Engineer: This site on CbpM, a chaperone-modulator protein from Legionella, is largely leucine-rich helix with a short loop and some charged residues. How does a nanobody cover that greasy surface while accommodating the charges?

The target sequence is MDKNVSFSYVEVCQKYNLSEELLTEMMEHGLFETRNLKKTQFDYFTLHKIQSAQRLQRDLGINMPGVVLVLELLEELERVRNELSILQRHVDEI

The starting nanobody is QVQLVESGGGLVQTGDSLRLSCAASGRTFDIIAMGWFRQAPGKERELVAAIAWIRGRTYYADFAKGRFTISRDNAKNMLYLRMSSLKPEDTAVYYCAALGVYLEGDDYHISLYWGQGTQVTVSS

Predicted starting complex, target first:
Amino acid sequence: MDKNVSFSYVEVCQKYNLSEELLTEMMEHGLFETRNLKKTQFDYFTLHKIQSAQRLQRDLGINMPGVVLVLELLEELERVRNELSILQRHVDEI
Amino acid sequence: QVQLVESGGGLVQTGDSLRLSCAASGRTFDIIAMGWFRQAPGKERELVAAIAWIRGRTYYADFAKGRFTISRDNAKNMLYLRMSSLKPEDTAVYYCAALGVYLEGDDYHISLYWGQGTQVTVSS
Repeated sequence: MDKNVSFSYVEVCQKYNLSEELLTEMMEHGLFETRNLKKTQFDYFTLHKIQSAQRLQRDLGINMPGVVLVLELLEELERVRNELSILQRHVDEI
Repeated sequence: QVQLVESGGGLVQTGDSLRLSCAASGRTFDIIAMGWFRQAPGKERELVAAIAWIRGRTYYADFAKGRFTISRDNAKNMLYLRMSSLKPEDTAVYYCAALGVYLEGDDYHISLYWGQGTQVTVSS
């Protein structure tokens, strides 16, 4: 996916089979922020998070608060992994 | 594999308190969080509370804030949920859950392990 491309609300709903109800639920639980959902332009990172949340909800069979928590924990895991990689590289350079 | 066994459910009256317990065993090294979900008939499993393994941060659903407390005993691999001021709408099967992440090279696999569930019934 091109990281410089954005999508309108209508394009996201049609292209990715996302309902207004689901997008509203995601917004209410903090996956993304907008003042007006129907006028939102979704950038690459936001759309990727929405798609990940949709997949997790389907695959894990849990409600949206649960999905948001899982996403937060995975992001924290990745941050810890990145810190360890950086520290290891510095040790190797000594 | 991770095995989870819940206990502590039962029939109580509105306003009562109840403490749920969950014993974790098996390959618990890969667990990054544990929590409680509940499921009433005809509804999806909904988050009640969770605790992150890495830093111990707790999370609560809105309906649980101020009434429920999640805690853990790392030495015993035990997870707890203290429920107070119980209401009939809290009636559900309560499931202990563990989020496991297994790394395979640069890919990771996510598993959500479940206990058998323990019934909590709150009468008016």

Analyst: The structures and binding effects here are all computed predictions, not measurements. Numbering runs sequentially along each chain, without an antibody scheme. Every swap is in the binder, and each mutant is compared with the parent sequence, the best design so far.

Engineer: In CDR3, L99 rests against target V70 and L73. Is L99V worse at binding than the parent sequence?

Analyst: Yes, it is predicted to be far worse, so L99 stays. No reliable bound arrangement emerges. Valine is shorter and branches closer to the backbone, so it may fail to reach that hydrophobic patch.

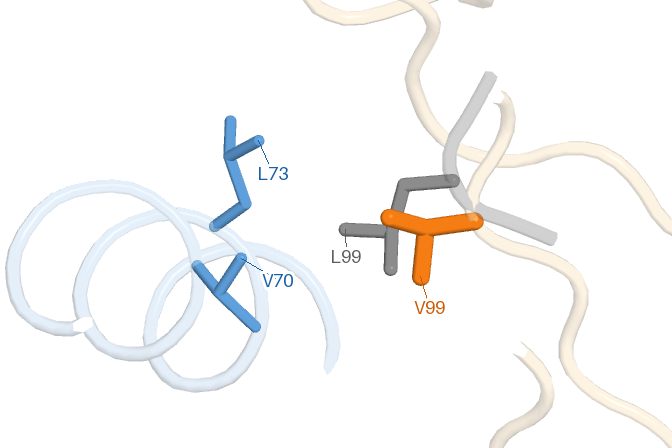
L99V beside target V70 and L73, with the old side chain gray, the new one orange and target residues blue. These views use one predicted model apiece and draw its polar contacts as dashes; a bond that most other predictions lack is treated as absent in the text.

Engineer: CDR3's Y108 only grazes target E78 and R81. How would binding shift with Y108D?

Analyst: It would probably strengthen, and Y108D enters the parent sequence. The aspartate forms a salt bridge with R81. It also sits near the like-charged E78, but the attraction apparently outweighs that repulsion.

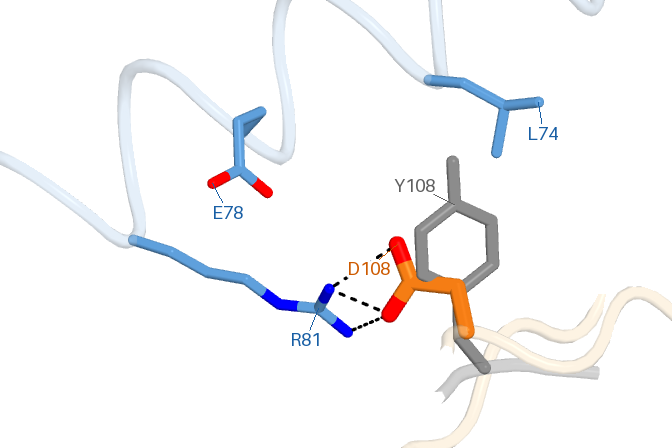
Y108D with target L74, E78 and R81.

Engineer: In CDR1, I32 now lies against target L77. Can I order I32L without worrying about losing binding?

Analyst: Yes, binding is expected to hold steady, though the swap is not adopted. Leucine meets target L73 instead, seemingly trading one hydrophobic contact for a comparable one.

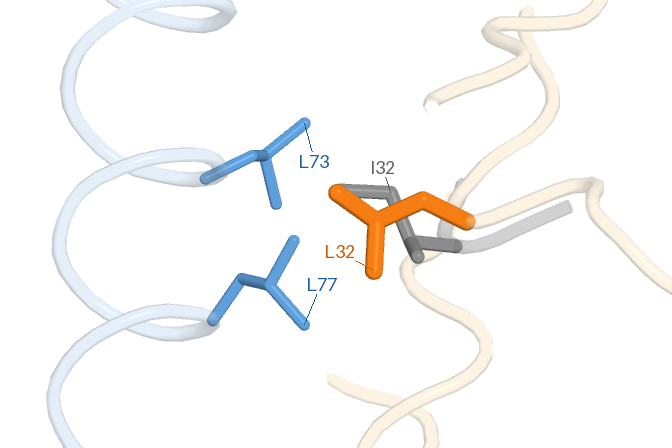
I32L with target L73 and L77.

Engineer: S111 in CDR3 has no lasting target contact. Classify the effect of S111T on binding.

Analyst: Increased, in the prediction, and S111T is carried forward. Threonine has no lasting contact either, so the contacts do not explain the gain. Its branched side chain might steady the loop.

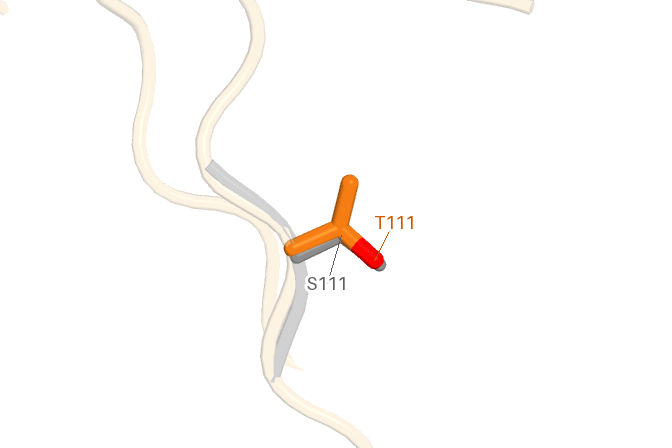
S111T, with no target residue close enough to draw.

Engineer: CDR1's I32 now just brushes target L73 and L77, M34 has no regular contact, and CDR3's L112 sits against target L60 and I62. Does I32L/M34L/L112M hold on as well as before?

Analyst: Yes, and even better by prediction, so all three join the parent sequence. L32 nestles against L73 and L77, L34 makes no regular contact, and M112 keeps L60 but loses I62. Binder I110 also gains target L56. The hydrophobic surfaces may fit more closely, but no single swap can take the credit, and I32L alone looked neutral earlier.

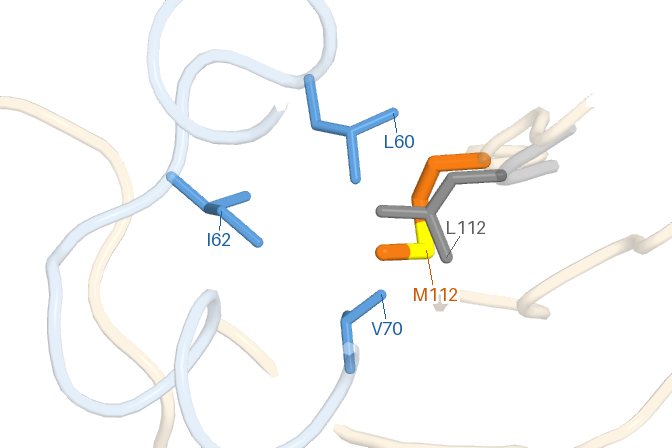
L112M with target L60, I62 and V70.

Engineer: Y102 in CDR3 does not consistently touch the target. Is Y102R favourable or unfavourable?

Analyst: Neither; it looks neutral in the model, and Y102 stays. Arginine finds no consistent partner, which probably leaves its charge with little to do.

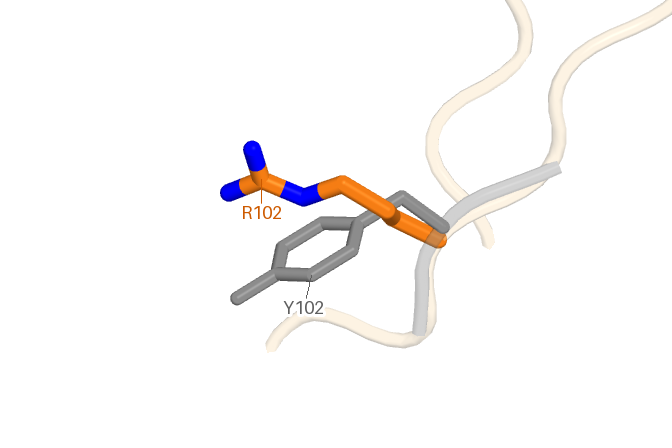
Y102R, with no target residue near enough to show.

Engineer: CDR1's D30 also lacks a stable contact. Is D30N worse than the parent sequence?

Analyst: No, it is predicted to be equivalent and is set aside. Asparagine keeps the shape and removes the charge, apparently too far from the target to matter.

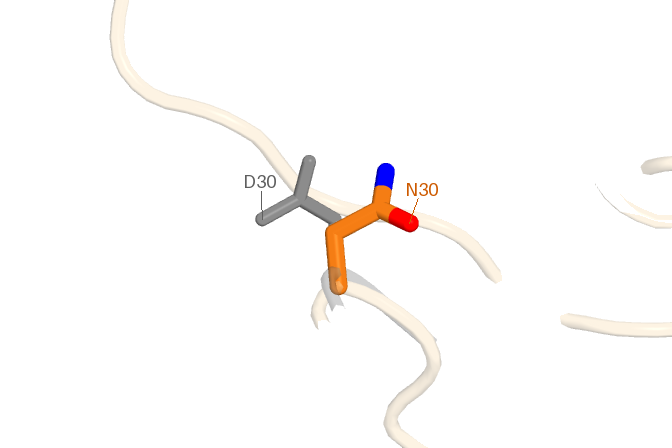
D30N, with no target residue in drawing range.

Engineer: In CDR2, Y59 lies against target L69 and L73. What would Y59L do to binding?

Analyst: It would likely weaken greatly, so tyrosine remains. The model cannot place this mutant with confidence. Leucine is hydrophobic too, which suggests that the ring's reach and broad, flat face matter here.

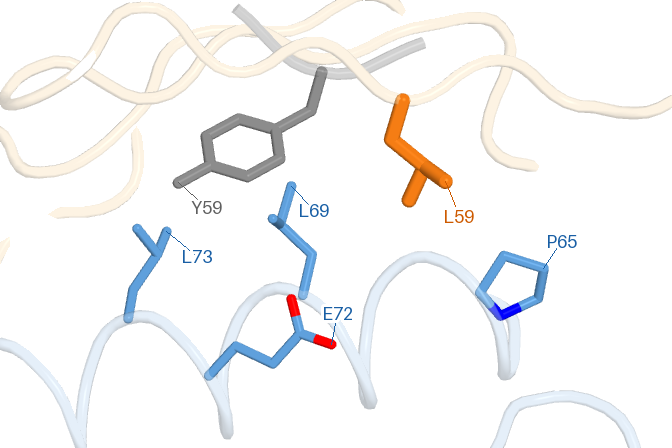
Y59L with target P65, L69, E72 and L73.

Engineer: D30 in CDR1, T58 in CDR2 and G100 in CDR3 have no persistent contacts. Can I order D30N/T58L/G100D without losing binding?

Analyst: Yes, predicted binding holds level, and the parent sequence stands. None of the new residues engages the target. Binder Y59 loses target L73, with no evident overall cost.

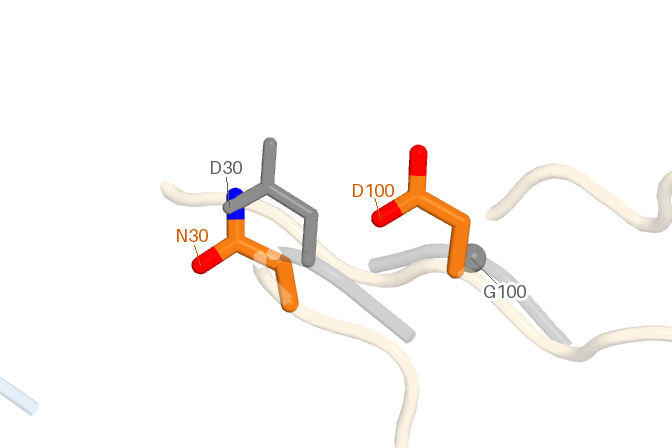
D30N and G100D, with no target residue close enough to draw.

Engineer: R57 in CDR2 has no regular partner on the target. How would you classify R57K?

Analyst: Computed binding is unchanged, so R57 stays. Lysine preserves the positive charge and likewise finds no partner, which may be why little changes.

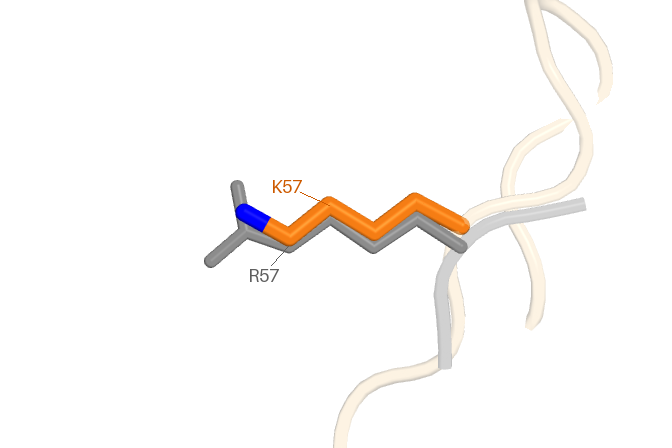
R57K, with no target residue near enough to show.

Engineer: CDR3's I110 leans on target L56 and L74. Does I110V hold on as well?

Analyst: Yes, just as well in the prediction, though it is not kept. Valine retains both leucines and also meets target L60. This spot seems to accept a smaller branched hydrophobe, and the added contact brings no clear gain.

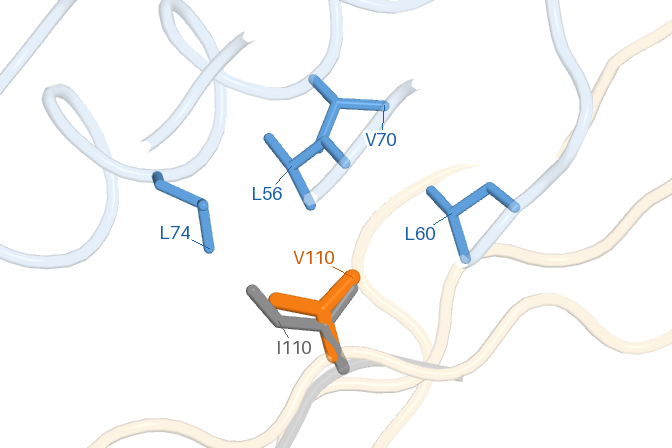
I110V with target L56, L60, V70 and L74.

Engineer: Take T58L alone, where the CDR2 threonine has no lasting contact. Favourable or unfavourable?

Analyst: Neither; it is modelled as neutral and left out. Leucine also stays off the target, presumably with nothing to bury itself against. Binder I54 gains a contact with target E76, without apparent benefit.

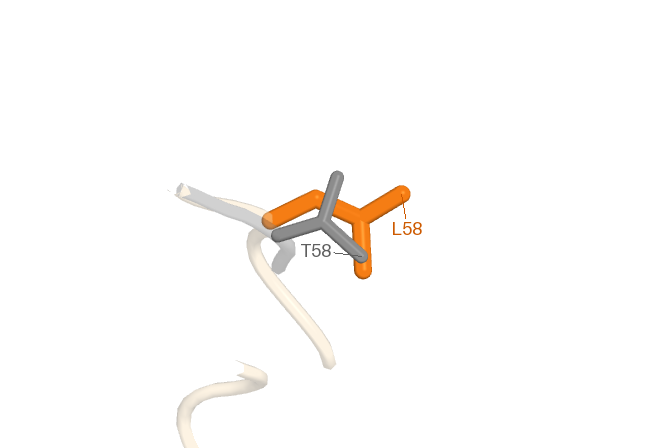
T58L, with no target residue in drawing range.

Engineer: Within CDR3, D107 and H109 lack stable contacts, while I110 touches target L56 and L74. Is D107E/H109I/I110V worse?

Analyst: No, the prediction is equivalent, and the parent sequence stands. E107 and I109 remain unengaged, and V110 keeps both leucines, so the hydrophobic fit seems preserved.

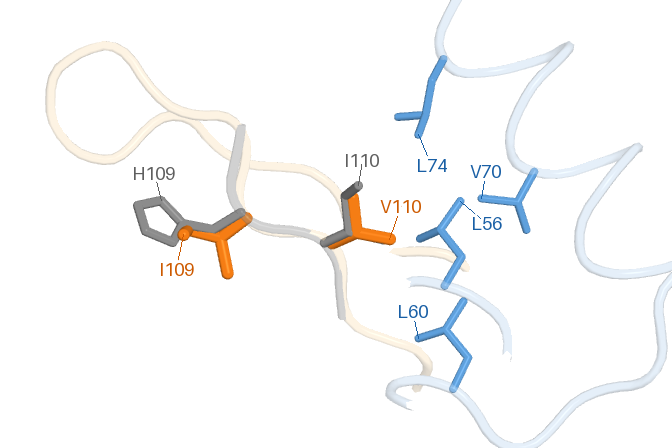
I110V and H109I with target L56, L60, V70 and L74.

Engineer: CDR1's L32 rests on target L73 and L77. How would binding shift with L32D?

Analyst: It would likely weaken sharply, so L32 stays. Aspartate keeps L77, loses L73 and forms a salt bridge with target R81, while the binder shifts position. Binder A33 picks up L73, and binder E46 and V101 gain hydrogen bonds to target N63 and R81, respectively. Binder E44 moves away from the like-charged target E25. However, framework L47 loses its backbone hydrogen bond to N63 and its contact with target P65. Putting a charge against leucines and disturbing the fit probably costs more than those gains repay.

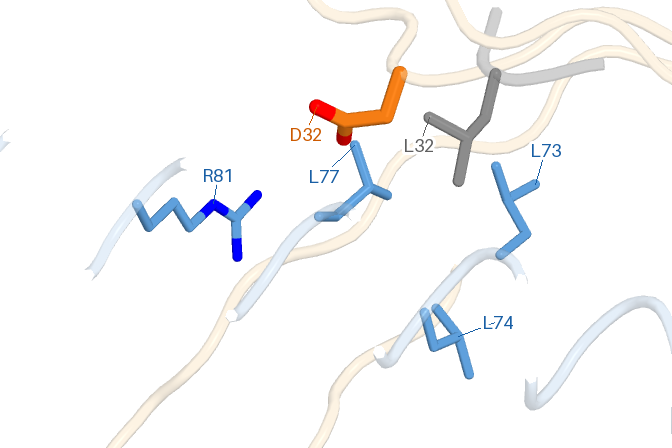
L32D with target L73, L74, L77 and R81.

Engineer: CDR2's G56 and T58 have no consistent contacts, and I110 meets target L56 and L74. Can I order G56S/T58L/I110V without losing binding?

Analyst: Yes, binding is expected to stay level, but these swaps are not adopted. S56 and L58 remain unengaged, and V110 keeps both partners. Binder L47 loses target P65, so that loss alone seems tolerable.

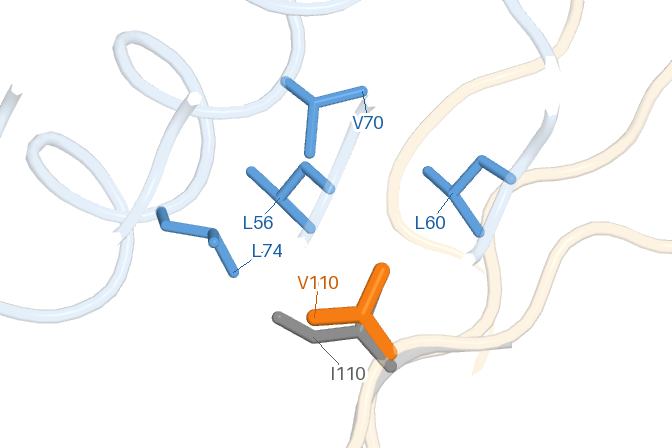
I110V with target L56, L60, V70 and L74.

Engineer: Back to CDR3's Y102, which has no regular contact. Classify Y102S.

Analyst: Unchanged, as predicted binding goes, so Y102 stays. Serine makes no regular contact either. With tyrosine, arginine and serine all comparable, this side chain probably contributes little.

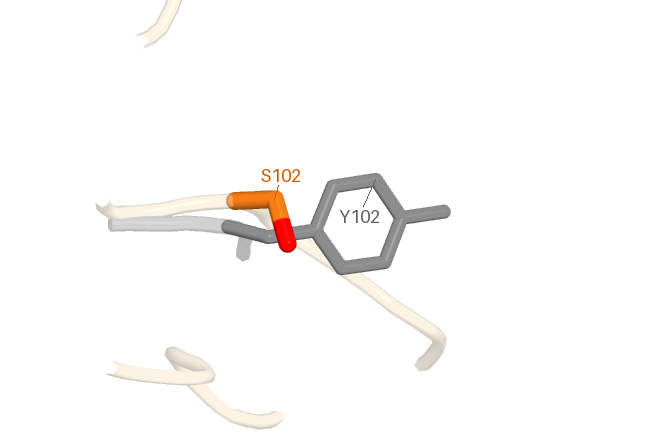
Y102S, with no target residue close enough to draw.

Engineer: CDR2's Y59 covers target L69 and L73. In CDR3, V101 meets target L74 and L77, and T111 skims target L60. Does Y59D/V101S/T111M hold on as well as before?

Analyst: No, it is predicted to hold on far less well, and the parent sequence stands. No dependable complex emerges. Replacing the ring and the valine with polar groups plausibly spoils the hydrophobic fit. Y59L makes position 59 a suspect, but these swaps cannot be judged separately.

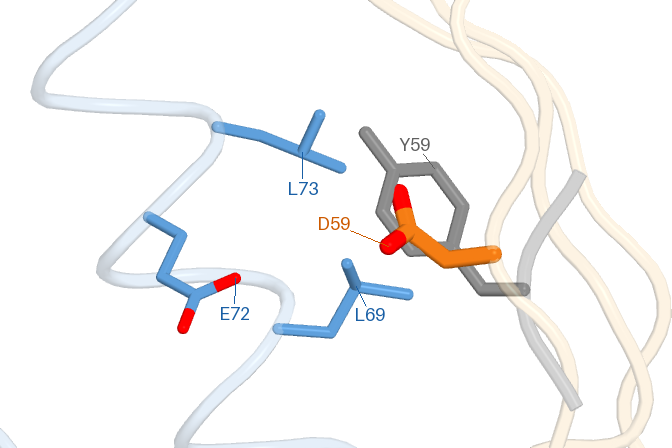
Y59D with target L69, E72 and L73.

Engineer: I31 in CDR1 has no persistent contact. Is I31V favourable or unfavourable?

Analyst: Neither; it is computed to be neutral and is not kept. Valine also stays clear of the target. Binder I54 gains target E76 while binder L103 loses target R81, with no evident net effect.

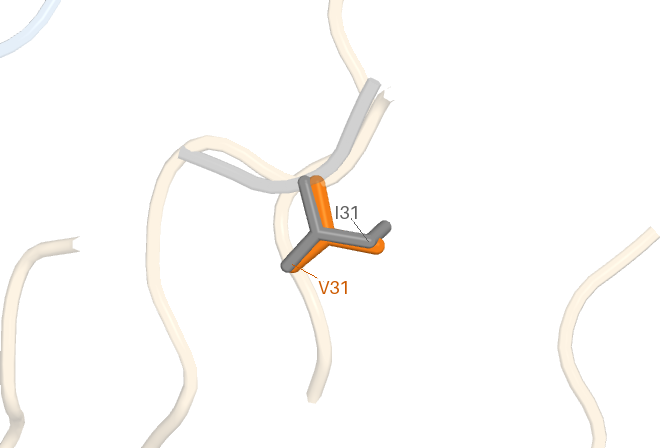
I31V, with no target residue near enough to show.

Engineer: Which design comes out best?

Analyst: The one carrying I32L/M34L/Y108D/S111T/L112M. It is predicted to bind far better than the start, with moderate confidence in its interface.

Its sequence is QVQLVESGGGLVQTGDSLRLSCAASGRTFDILALGWFRQAPGKERELVAAIAWIRGRTYYADFAKGRFTISRDNAKNMLYLRMSSLKPEDTAVYYCAALGVYLEGDDDHITMYWGQGTQVTVSS

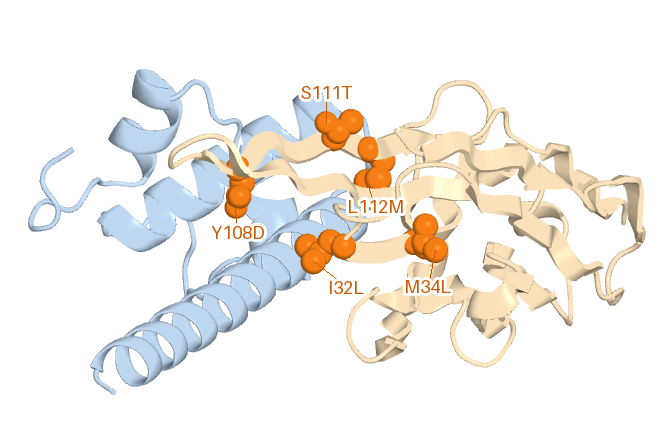
The final complex, with the target pale blue, the binder pale orange and side chains that differ from the start as orange spheres.

Engineer: So what does this target want from a binder?

Analyst: The predictions favour broad hydrophobic cover. Binder L32, Y59, L99 and V101 together cover target L69, V70, L73, L74 and L77, while binder I110 and M112 meet target L56, L74 and L60. The preferred side chains are an aromatic ring at 59, leucine at 99, and leucine or isoleucine at 32, with isoleucine or valine acceptable at 110.

The framework holds the target's loop: binder F37 and W114 lie against I62, and binder R45 and L47 make backbone hydrogen bonds with N63. Those positions were not varied, so their preferences are unknown.

The predictions also favour aspartate at binder position 108, facing target R81, and threonine over serine at 111, for unclear reasons. Binder positions 30, 31, 57, 58 and 102 look tolerant of the swaps tried. The changes to avoid are shrinking 59 or 99 and putting an acid at 32, even one that gains a salt bridge.